# Designing a minibinder against a lipoyl-binding domain-containing protein

How does a small protein hold on to a surface crowded with negative charge? Glutamate and aspartate are comfortable in water, and a binder that covers them has to compensate for the water it displaces. That was the problem posed by this site on a lipoyl-binding domain-containing protein from Hymenolepididae.

The target sequence, possibly one domain of the protein, was: MFAKALRLFAVAPKVSSLLIHTNARVMCPIIIKMPSLSPTMNEGEITKWYKTEGEEICSGDLLCQVKTDKAEIDLDTEDEGILAKIIKPEHSINKVNAPIGLIATEDEEWEDIQKNWEAHVPKLD

The starting binder, 85 residues long, was: SLFRLVIRLYIRLKLIYRRAMRSRGRREFRRNYREFKFWHKLAVRELKILGRDPRYAEEYRRIMEEMRRLQIEVFRRFRRMFRHQ

Predicted structure:
């Protein structure tokens, strides 16, 4: 066993080329999804958006109002950023978890996300 | 008390804000900005709980407005520092 002969190599920290390459920046806007308001709810109506595209969003801000057959509630966010895209407009009826909007983070160009918004949303058939 | 906790979080957040705005470079600012985001999110959560009590409605409104202004200012500064031309 010749492990002692390689003591210099065993102590040296290594960073693989794959780890270096995985530091590359990828745009991942935050997807606003239709909330689940009850166990029997399958869909809801967006009655009002409180924000417009390009508007700054702070943690705690209200985003939109959602109406079901049982309630109207305000959807807030814990995230900060810029509202890049309203995917589902006022008065649209959307299934629970459907993407309804996109928030660009501080590291992202919201106009690029707005222009190419489909690339950031899973396709639903 | 919850009110005293909220006031402590708000004071801490203001101190972090000042440190972030006095940062001497991009690396120092990004570090302080991440700390600001963490404490701001926590402060907002506790403030919203406090605001459920109508006795604190005015404090809720004032503190929320002030914390919102601080977040907007650090967010805008981040974008100006790190924006590509």
């Amino acid at each position: 066993m010749f492990a002692k002969a390689l003591r210099l190599f065993a102590v040296a920290p290594k960073v693989s080329s794959l780890l270096i390459h995985t530091n590359a920046r990828v745009m991942c806007p935050i997807i606003i999804k239709m909330p689940s308001l009850s166990p029997t709810m399958n869909e809801g109506e967006i009655t009002k958006w409180y924000k417009t595209e390009g508007e700054e969003i702070c943690s705690g801000d209200l985003l939109c109002q959602v109406k079901t057959d049982k309630a109207e509630i305000d959807l807030d966010t814990e995230d900060e950023g810029i509202l890049a895209k309203i995917i589902k407009p006022e008065h649209s009826i959307n299934k629970v978890n459907a993407p309804i909007g996109l928030i660009a983070t501080e590291d992202e160009e919201w106009e690029d996300i707005q222009k190419n918004w489909e690339a950031h949303v899973p396709k639903l058939d | 008390s919850l009110f005293r906790l909220v006031i402590r979080l708000y004071i801490r957040l203001k101190l972090i804000y000042r440190r972030a705005m006095r940062s001497r470079g991009r690396r120092e600012f990004r570090r302080n900005y991440r700390e600001f985001k963490f404490w701001h999110k926590l402060a907002v959560r506790e403030l919203k709980i406090l605001g459920r009590d109508p006795r604190y409605a005015e404090e809720y409104r004032r503190i929320m407005e002030e914390m919102r202004r601080l977040q907007i200012e650090v967010f805008r500064r981040f974008r100006r520092m790190f924006r590509h031309q």

All structures and effects described here came from computation, with no experiment behind them.

The binder met the target with its second and third helices. Helix 2 set K37, R45 and K48 against target carboxylates, while helix 3 laid F75 on the target's G81 and I82, flanked by arginines. Each step mutated the parent, meaning the best design so far. Mutated positions always belong to the binder, and their contact partners to the target.

Step 1. K41R and F78Y came together. In helix 2, K41 only grazed the target's S59 and E78; in helix 3, F78 rested on E106 and D107. The pair was predicted to improve binding and was carried forward. R41 formed salt bridges with D79 and E80 and a hydrogen bond to the E78 backbone, while Y78 kept the ring's packing and added a hydrogen bond to D107. Both offered extra donors to an oxygen-rich surface, so either may have helped.

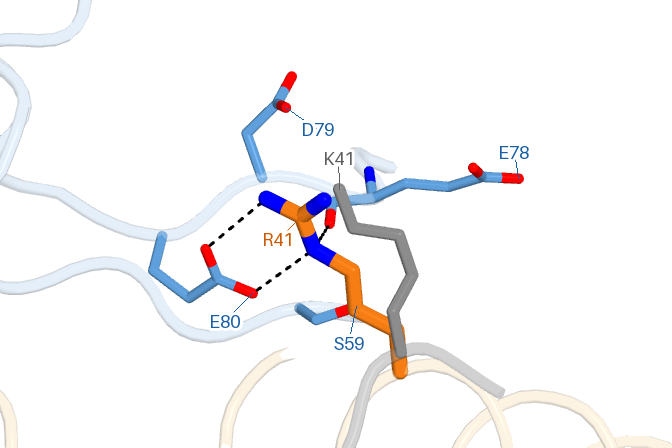
K41R is shown with the old side chain in gray, the new one in orange, and target residues S59, E78, D79 and E80 in blue. Throughout, dashed lines are the polar contacts of just the one model drawn; the text follows the consensus of the predictions, so the two can differ.

Step 2. Y33K, F75H and Y78N replaced three aromatics that all touched the target's E106. F75 also covered G81 and I82, and Y78 bonded to D107. The variant scored far below the parent and was dropped. It could not be placed reliably on the target. Losing so much ring surface was a plausible cause, though the three effects could not be separated.

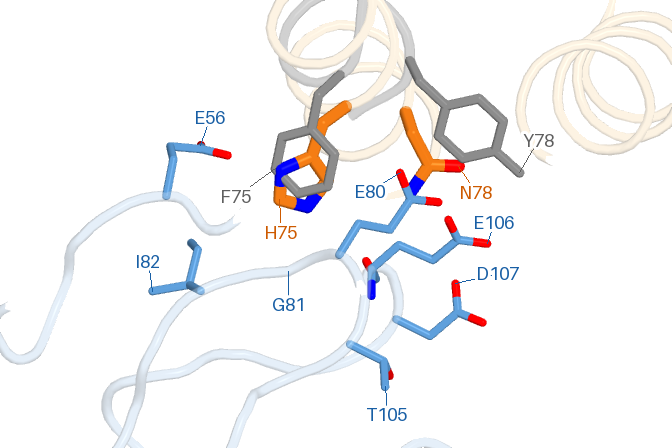
F75H and Y78N are shown near target residues G81, I82, E106 and D107.

Step 3. R68P and F75H both fell in helix 3. R68 lay against the target's C58 and paired with D61, close to the like-charged K51; F75 sat on G81, I82 and E106. The predicted loss was large, and the parent stayed. No dependable binding arrangement emerged. Proline may have distorted the helix while removing a salt bridge, and histidine may have been too polar for its patch.

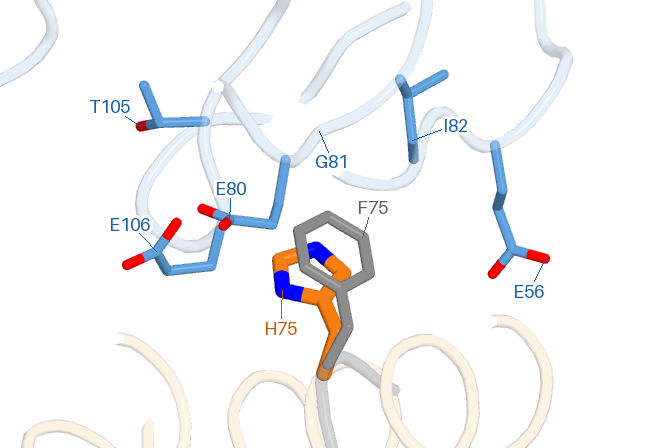
F75H is overlaid on the parent's pose, near target residues G81, I82 and E106.

Step 4. Q71F changed a helix 3 glutamine that rested against the target's C58 and E80. The modelled interaction got stronger, and this variant became the parent. F71 touched the same two residues, probably covering the cysteine and the glutamate's carbon chain better. Elsewhere in the binder, F75 gained contact with E56, while R41 lost its backbone hydrogen bond to E78 and R79 its salt bridge to E109.

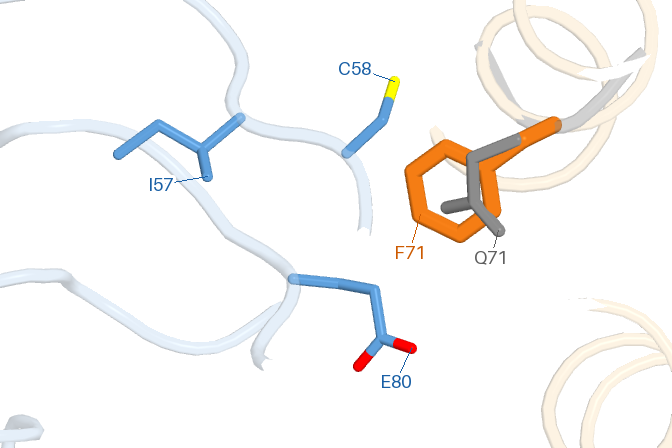
Q71F is shown beside target residues I57, C58 and E80, with the old binder laid onto the new pose.

Step 5. R76L exchanged a helix 3 arginine that both lay along the target's E56 and formed a salt bridge with it. This single mutation was predicted to impair binding severely and was discarded. The resulting complex was too uncertain to read contacts from. Leucine can pack but cannot answer a charge, which suggested that the pairing with E56 mattered.

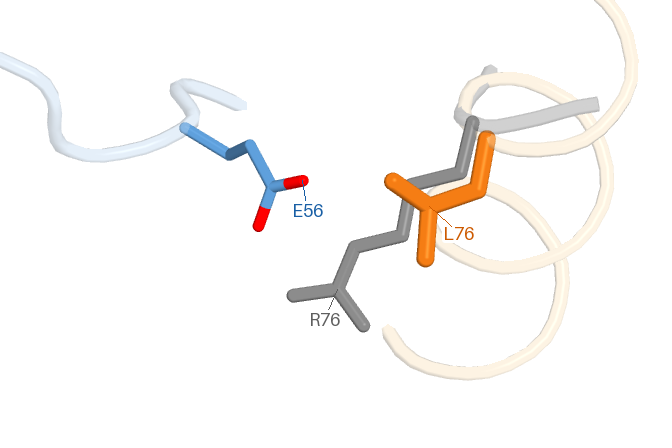
R76L is superimposed on the parent's pose beside the target's E56.

Step 6. R41Q altered the helix 2 arginine that now leaned on the target's E80 and paired with its charge. The variant was predicted to bind more weakly, so R41 stayed. Glutamine still touched E80 and hydrogen-bonded to it, but the salt bridge was gone, and the binder's K48 lost its hold on G60. A neutral donor seemed an incomplete substitute for a cation here.

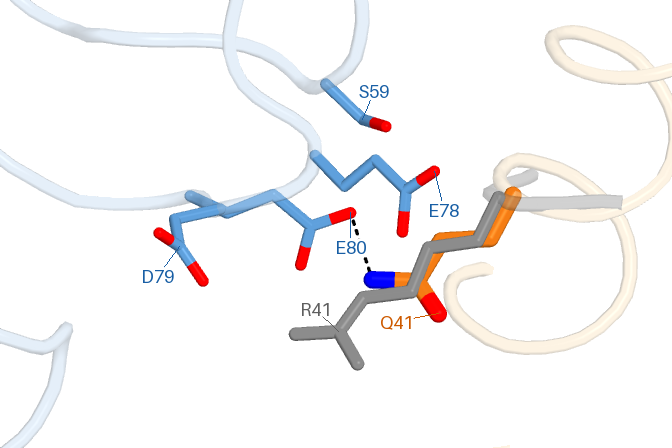
R41Q is shown with target residues S59, E78, D79 and E80.

Step 7. I72E, F75H and R79E ran along helix 3. I72 by now only brushed the target's E56; F75 touched E56, G81, I82 and E106; and R79 lay on I82 and E106. A large predicted loss left the parent in place. The binder found no trustworthy position, perhaps because two new carboxylates faced an acidic surface, although the histidine could also have contributed.

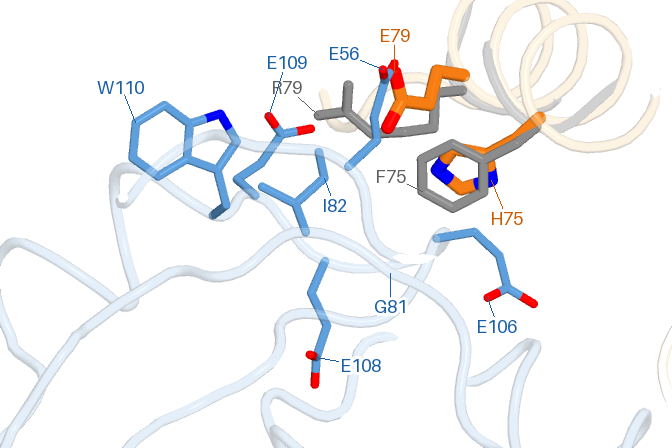
F75H and R79E are laid onto the parent's pose near target residues E56, I82, E106 and E109.

Step 8. R34K, R76S and Y78L were combined. R34 had no lasting contact, R76 paired with the target's E56, and Y78 touched E106 and D107. The modelled interaction got much weaker, and none was kept. S76 made a hydrogen bond to E56 in place of the salt bridge, L78 reached only E106, and the binder's R79 slipped off E106. Those losses apparently outweighed new contacts from its R30 to D107 and its K37 to E80.

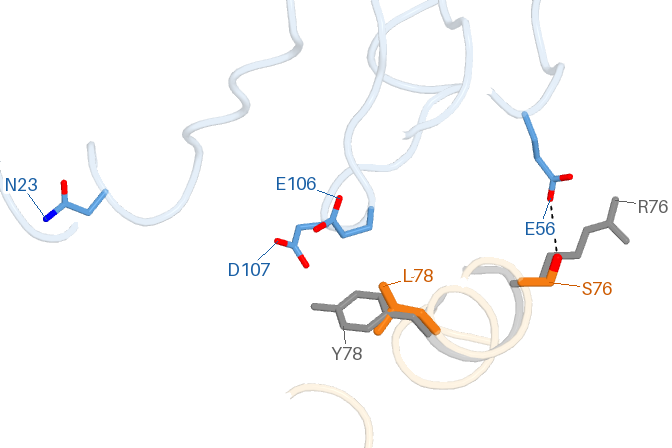
Y78L and R76S are shown with target residues E56, E106 and D107.

Step 9. F3Y in helix 1 and R26K in helix 2 changed residues with no steady partner on the target. Predicted binding was essentially unchanged, and the parent was retained. Neither replacement engaged the target, as one might expect of conservative changes outside the interface.

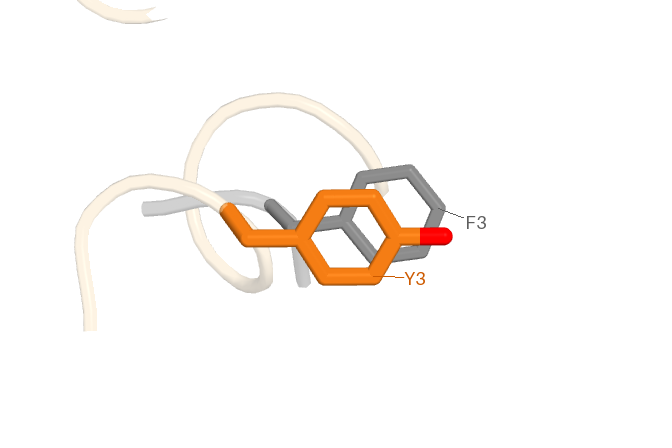
F3Y is shown with no target residue near enough to draw.

Step 10. R45D, R79H and Q85R spanned helix 2, helix 3 and the tail. In this parent, only R79 made steady contact, with the target's I82 and E106. The variant scored far below the parent and was set aside, its placement unresolved. Histidine may have packed less well, and aspartate may have been repelled, since R45 had paired with the target's E78 in the starting design.

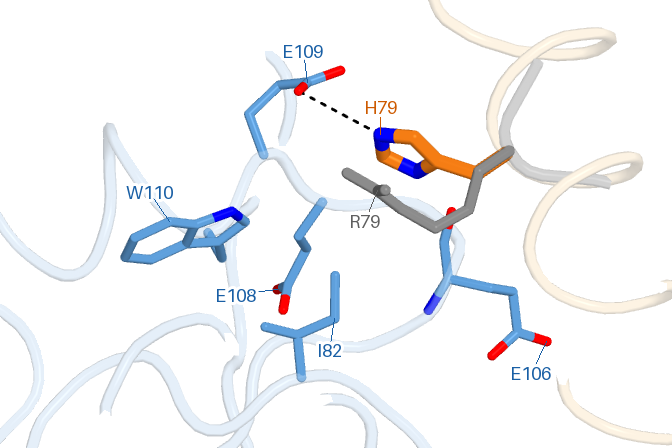
R79H is shown near target residues I82, E106, E108, E109 and W110.

Step 11. F38L replaced a helix 2 ring that made no persistent contact with the target. The variant scored about level with the parent and was not adopted. Leucine found no stable partner either, so the interface seemed not to need an aromatic here.

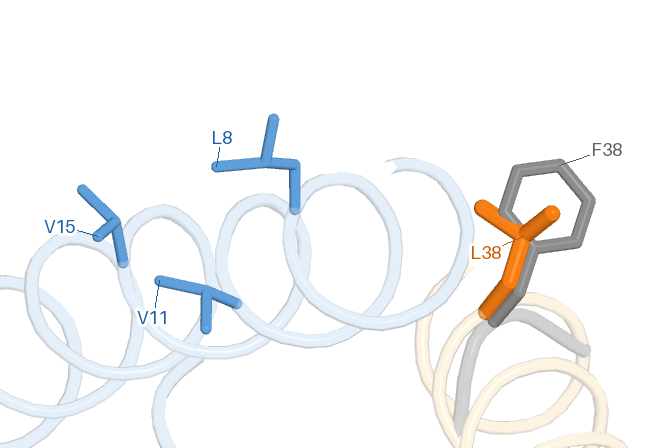
F38L is shown with target residues L8, V11 and V15.

Step 12. F71E and R83E changed the ring lying on the target's C58 and E80 and a tail arginine paired with E109. Together they were predicted to impair binding greatly, and both were dropped. There was no reliable complex to inspect, but each put a glutamate where the old residue had met a target glutamate, making repulsion a likely explanation.

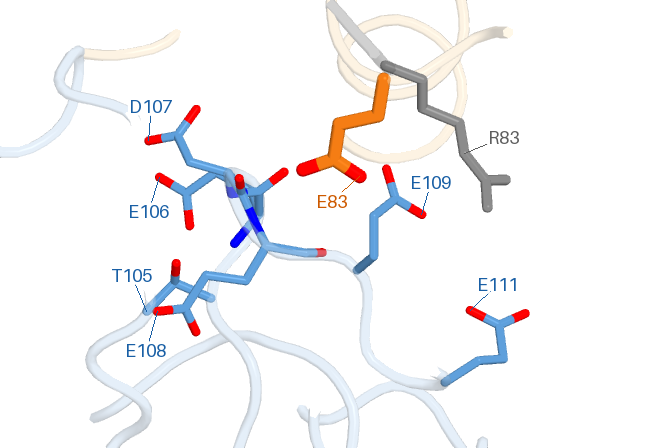
R83E is overlaid on the parent's pose near target residues E106, D107, E108 and E109.

Step 13. I72E and R76K both concerned the target's E56, which I72 touched lightly and R76 held in a salt bridge. The variant was predicted to bind far more weakly, and the parent stood. E72 put its negative charge near E56, K76 scarcely reached that residue, and the binder's R79 lost contact with E106. Repulsion and the missing salt bridge probably both counted; lysine was never tested alone here.

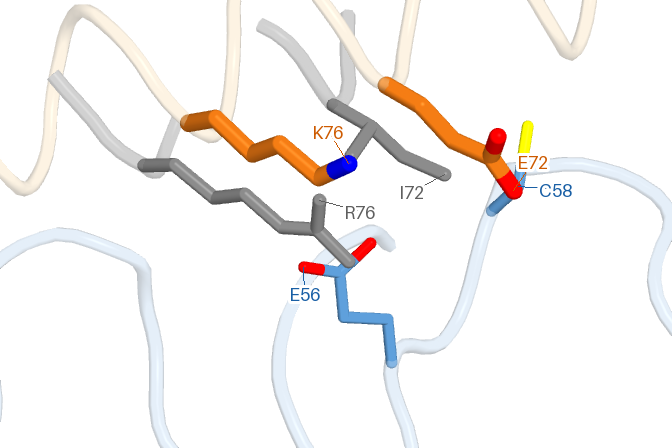
R76K and I72E are shown beside target residues E56 and C58.

Step 14. W39R changed a helix 2 residue without a steady contact, and F71W changed the ring on the target's C58 and E80. The result was a predicted loss, so neither was kept. W71 touched the same partners, and R39 stayed unengaged. The binder's K37 gained packing on E80, while its R79 left E106. The larger ring may have shifted the fit, or losing W39 may have affected the binder itself; the contacts did not settle it.

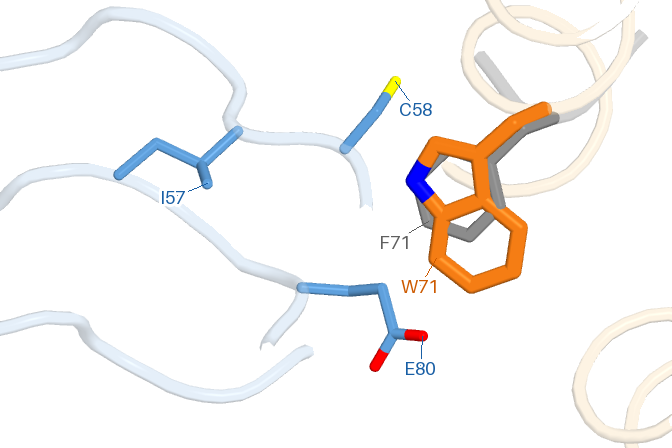
F71W is shown against target residues I57, C58 and E80.

Step 15. K48N replaced a helix 2 lysine that lay on the target's G60, hydrogen-bonded to its backbone and formed a salt bridge with D76. The modelled interaction got weaker, and K48 remained. Asparagine kept none of these contacts, presumably because it lacked both the reach and the charge.

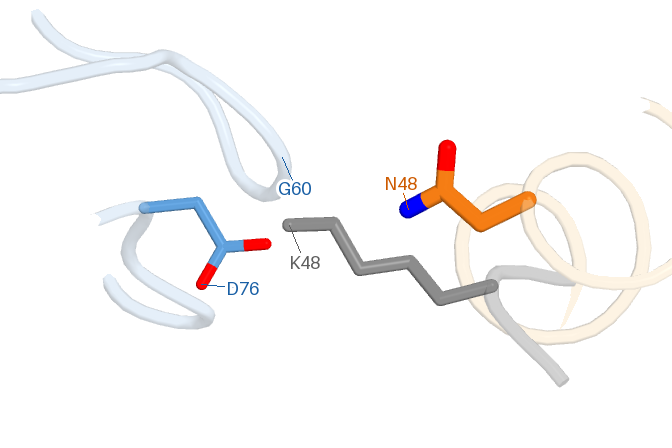
K48N is shown with target residues G60 and D76.

Step 16. H40Q, K48H and R68A involved both contacting helices. H40 skimmed the target's S59, K48 held G60 and D76, and R68 met C58 and D61. This variant scored far below the parent and went no further. Its position on the target was uncertain. Removing two salt-bridging side chains at once could explain the size of the loss.

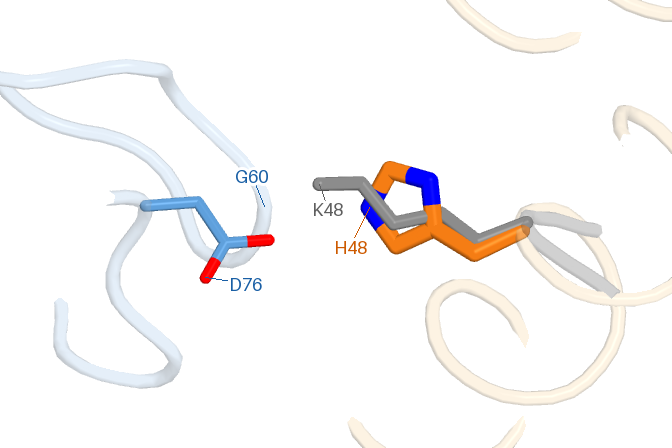
K48H is laid onto the parent's pose beside target residues G60 and D76.

Step 17. R8M, E46A and I72L placed one mutation in each helix. R8 and E46 had no steady contacts, and I72 only grazed the target's E56. The variant was predicted to bind more tightly, and all three passed into the new parent. L72 settled against both E56 and C58, and the binder's R41 regained its hydrogen bond to the E78 backbone. With M8 and A46 still out of contact, a better fit from leucine's different branching was an attractive explanation, though no variant isolated it.

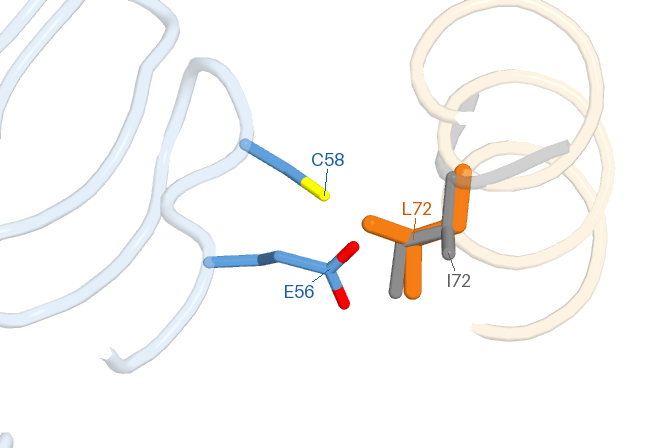
I72L is shown beside target residues E56 and C58.

Step 18. K37R and Y78S came as a pair. K37 lay on the target's E80 and bridged to both E80 and E106; Y78 covered E106 and D107, hydrogen-bonding to the latter. They were predicted to impair binding and were not retained. R37 kept only the E80 salt bridge, S78 touched only E106, and the binder's F75 lost E56. New contacts from its Y33 to E106 and its F82 to E106 and D107 apparently did not compensate.

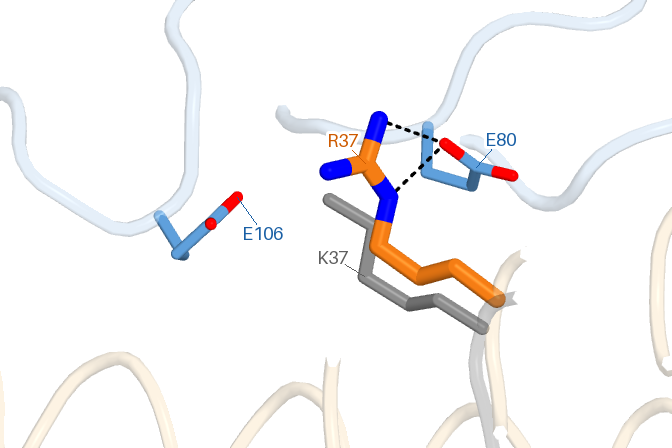
K37R is shown with target residues E80 and E106.

Step 19. R30K and L42F changed helix 2 residues with no stable contacts, while F75H changed the ring on the target's E56, G81, I82 and E106. The predicted loss was large, and the parent stayed. No credible pose emerged. F75H was the natural suspect, as the only interface mutation here and one shared by several large losses, but it was never tried alone.

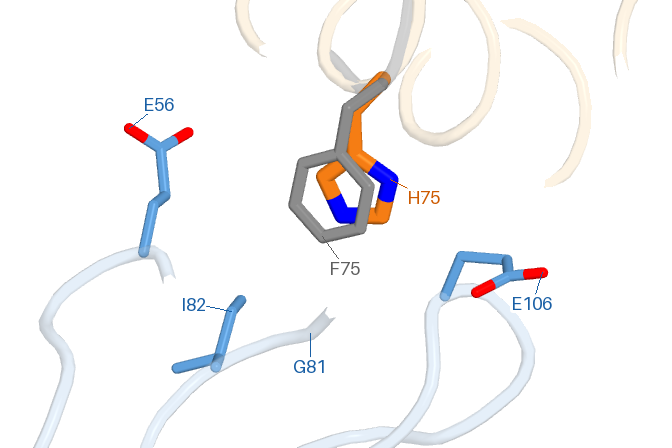
F75H is superimposed on the parent's pose among target residues E56, G81, I82 and E106.

The best design was therefore the one from step 17, carrying R8M, K41R, E46A, Q71F, I72L and F78Y. It scored far above the start, and its interface was predicted with confidence.

Its sequence was: SLFRLVIMLYIRLKLIYRRAMRSRGRREFRRNYREFKFWHRLAVRALKILGRDPRYAEEYRRIMEEMRRLFLEVFRRYRRMFRHQ

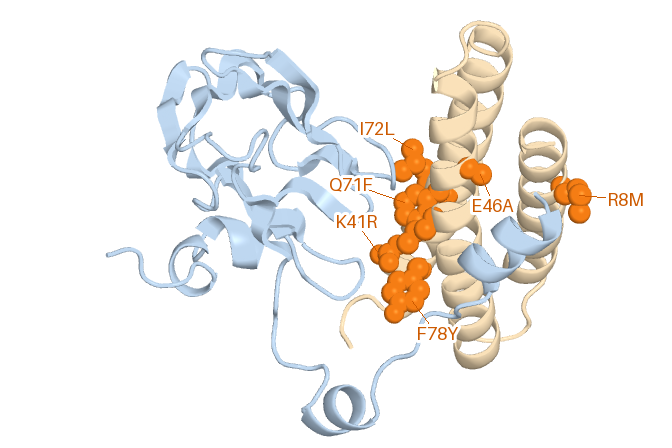
The whole final complex is shown with the target in pale blue, the binder in pale orange, and side chains that differ from the start as orange spheres.

So what did this target want from a binder? The predictions favored long, positively charged side chains around a nonpolar center. Single mutations supported arginine at binder position 76 for the target's E56, arginine at 41 for E80, and lysine at 48 for D76 and the G60 backbone. The binder's K37, R68 and R79 fitted the same picture, although they were changed only in combinations.

At the center, the predictions favored phenylalanine over glutamine at 71, against the target's C58 and E80. With less direct evidence, they favored leucine at 72 beside E56 and C58, phenylalanine at 75 over G81 and I82, and tyrosine at 78, where a ring could pack while its hydroxyl reached D107. They argued against adding acidic residues to the binding face, shortening or neutralizing the salt-bridging side chains, and trading the central rings for smaller or more polar groups.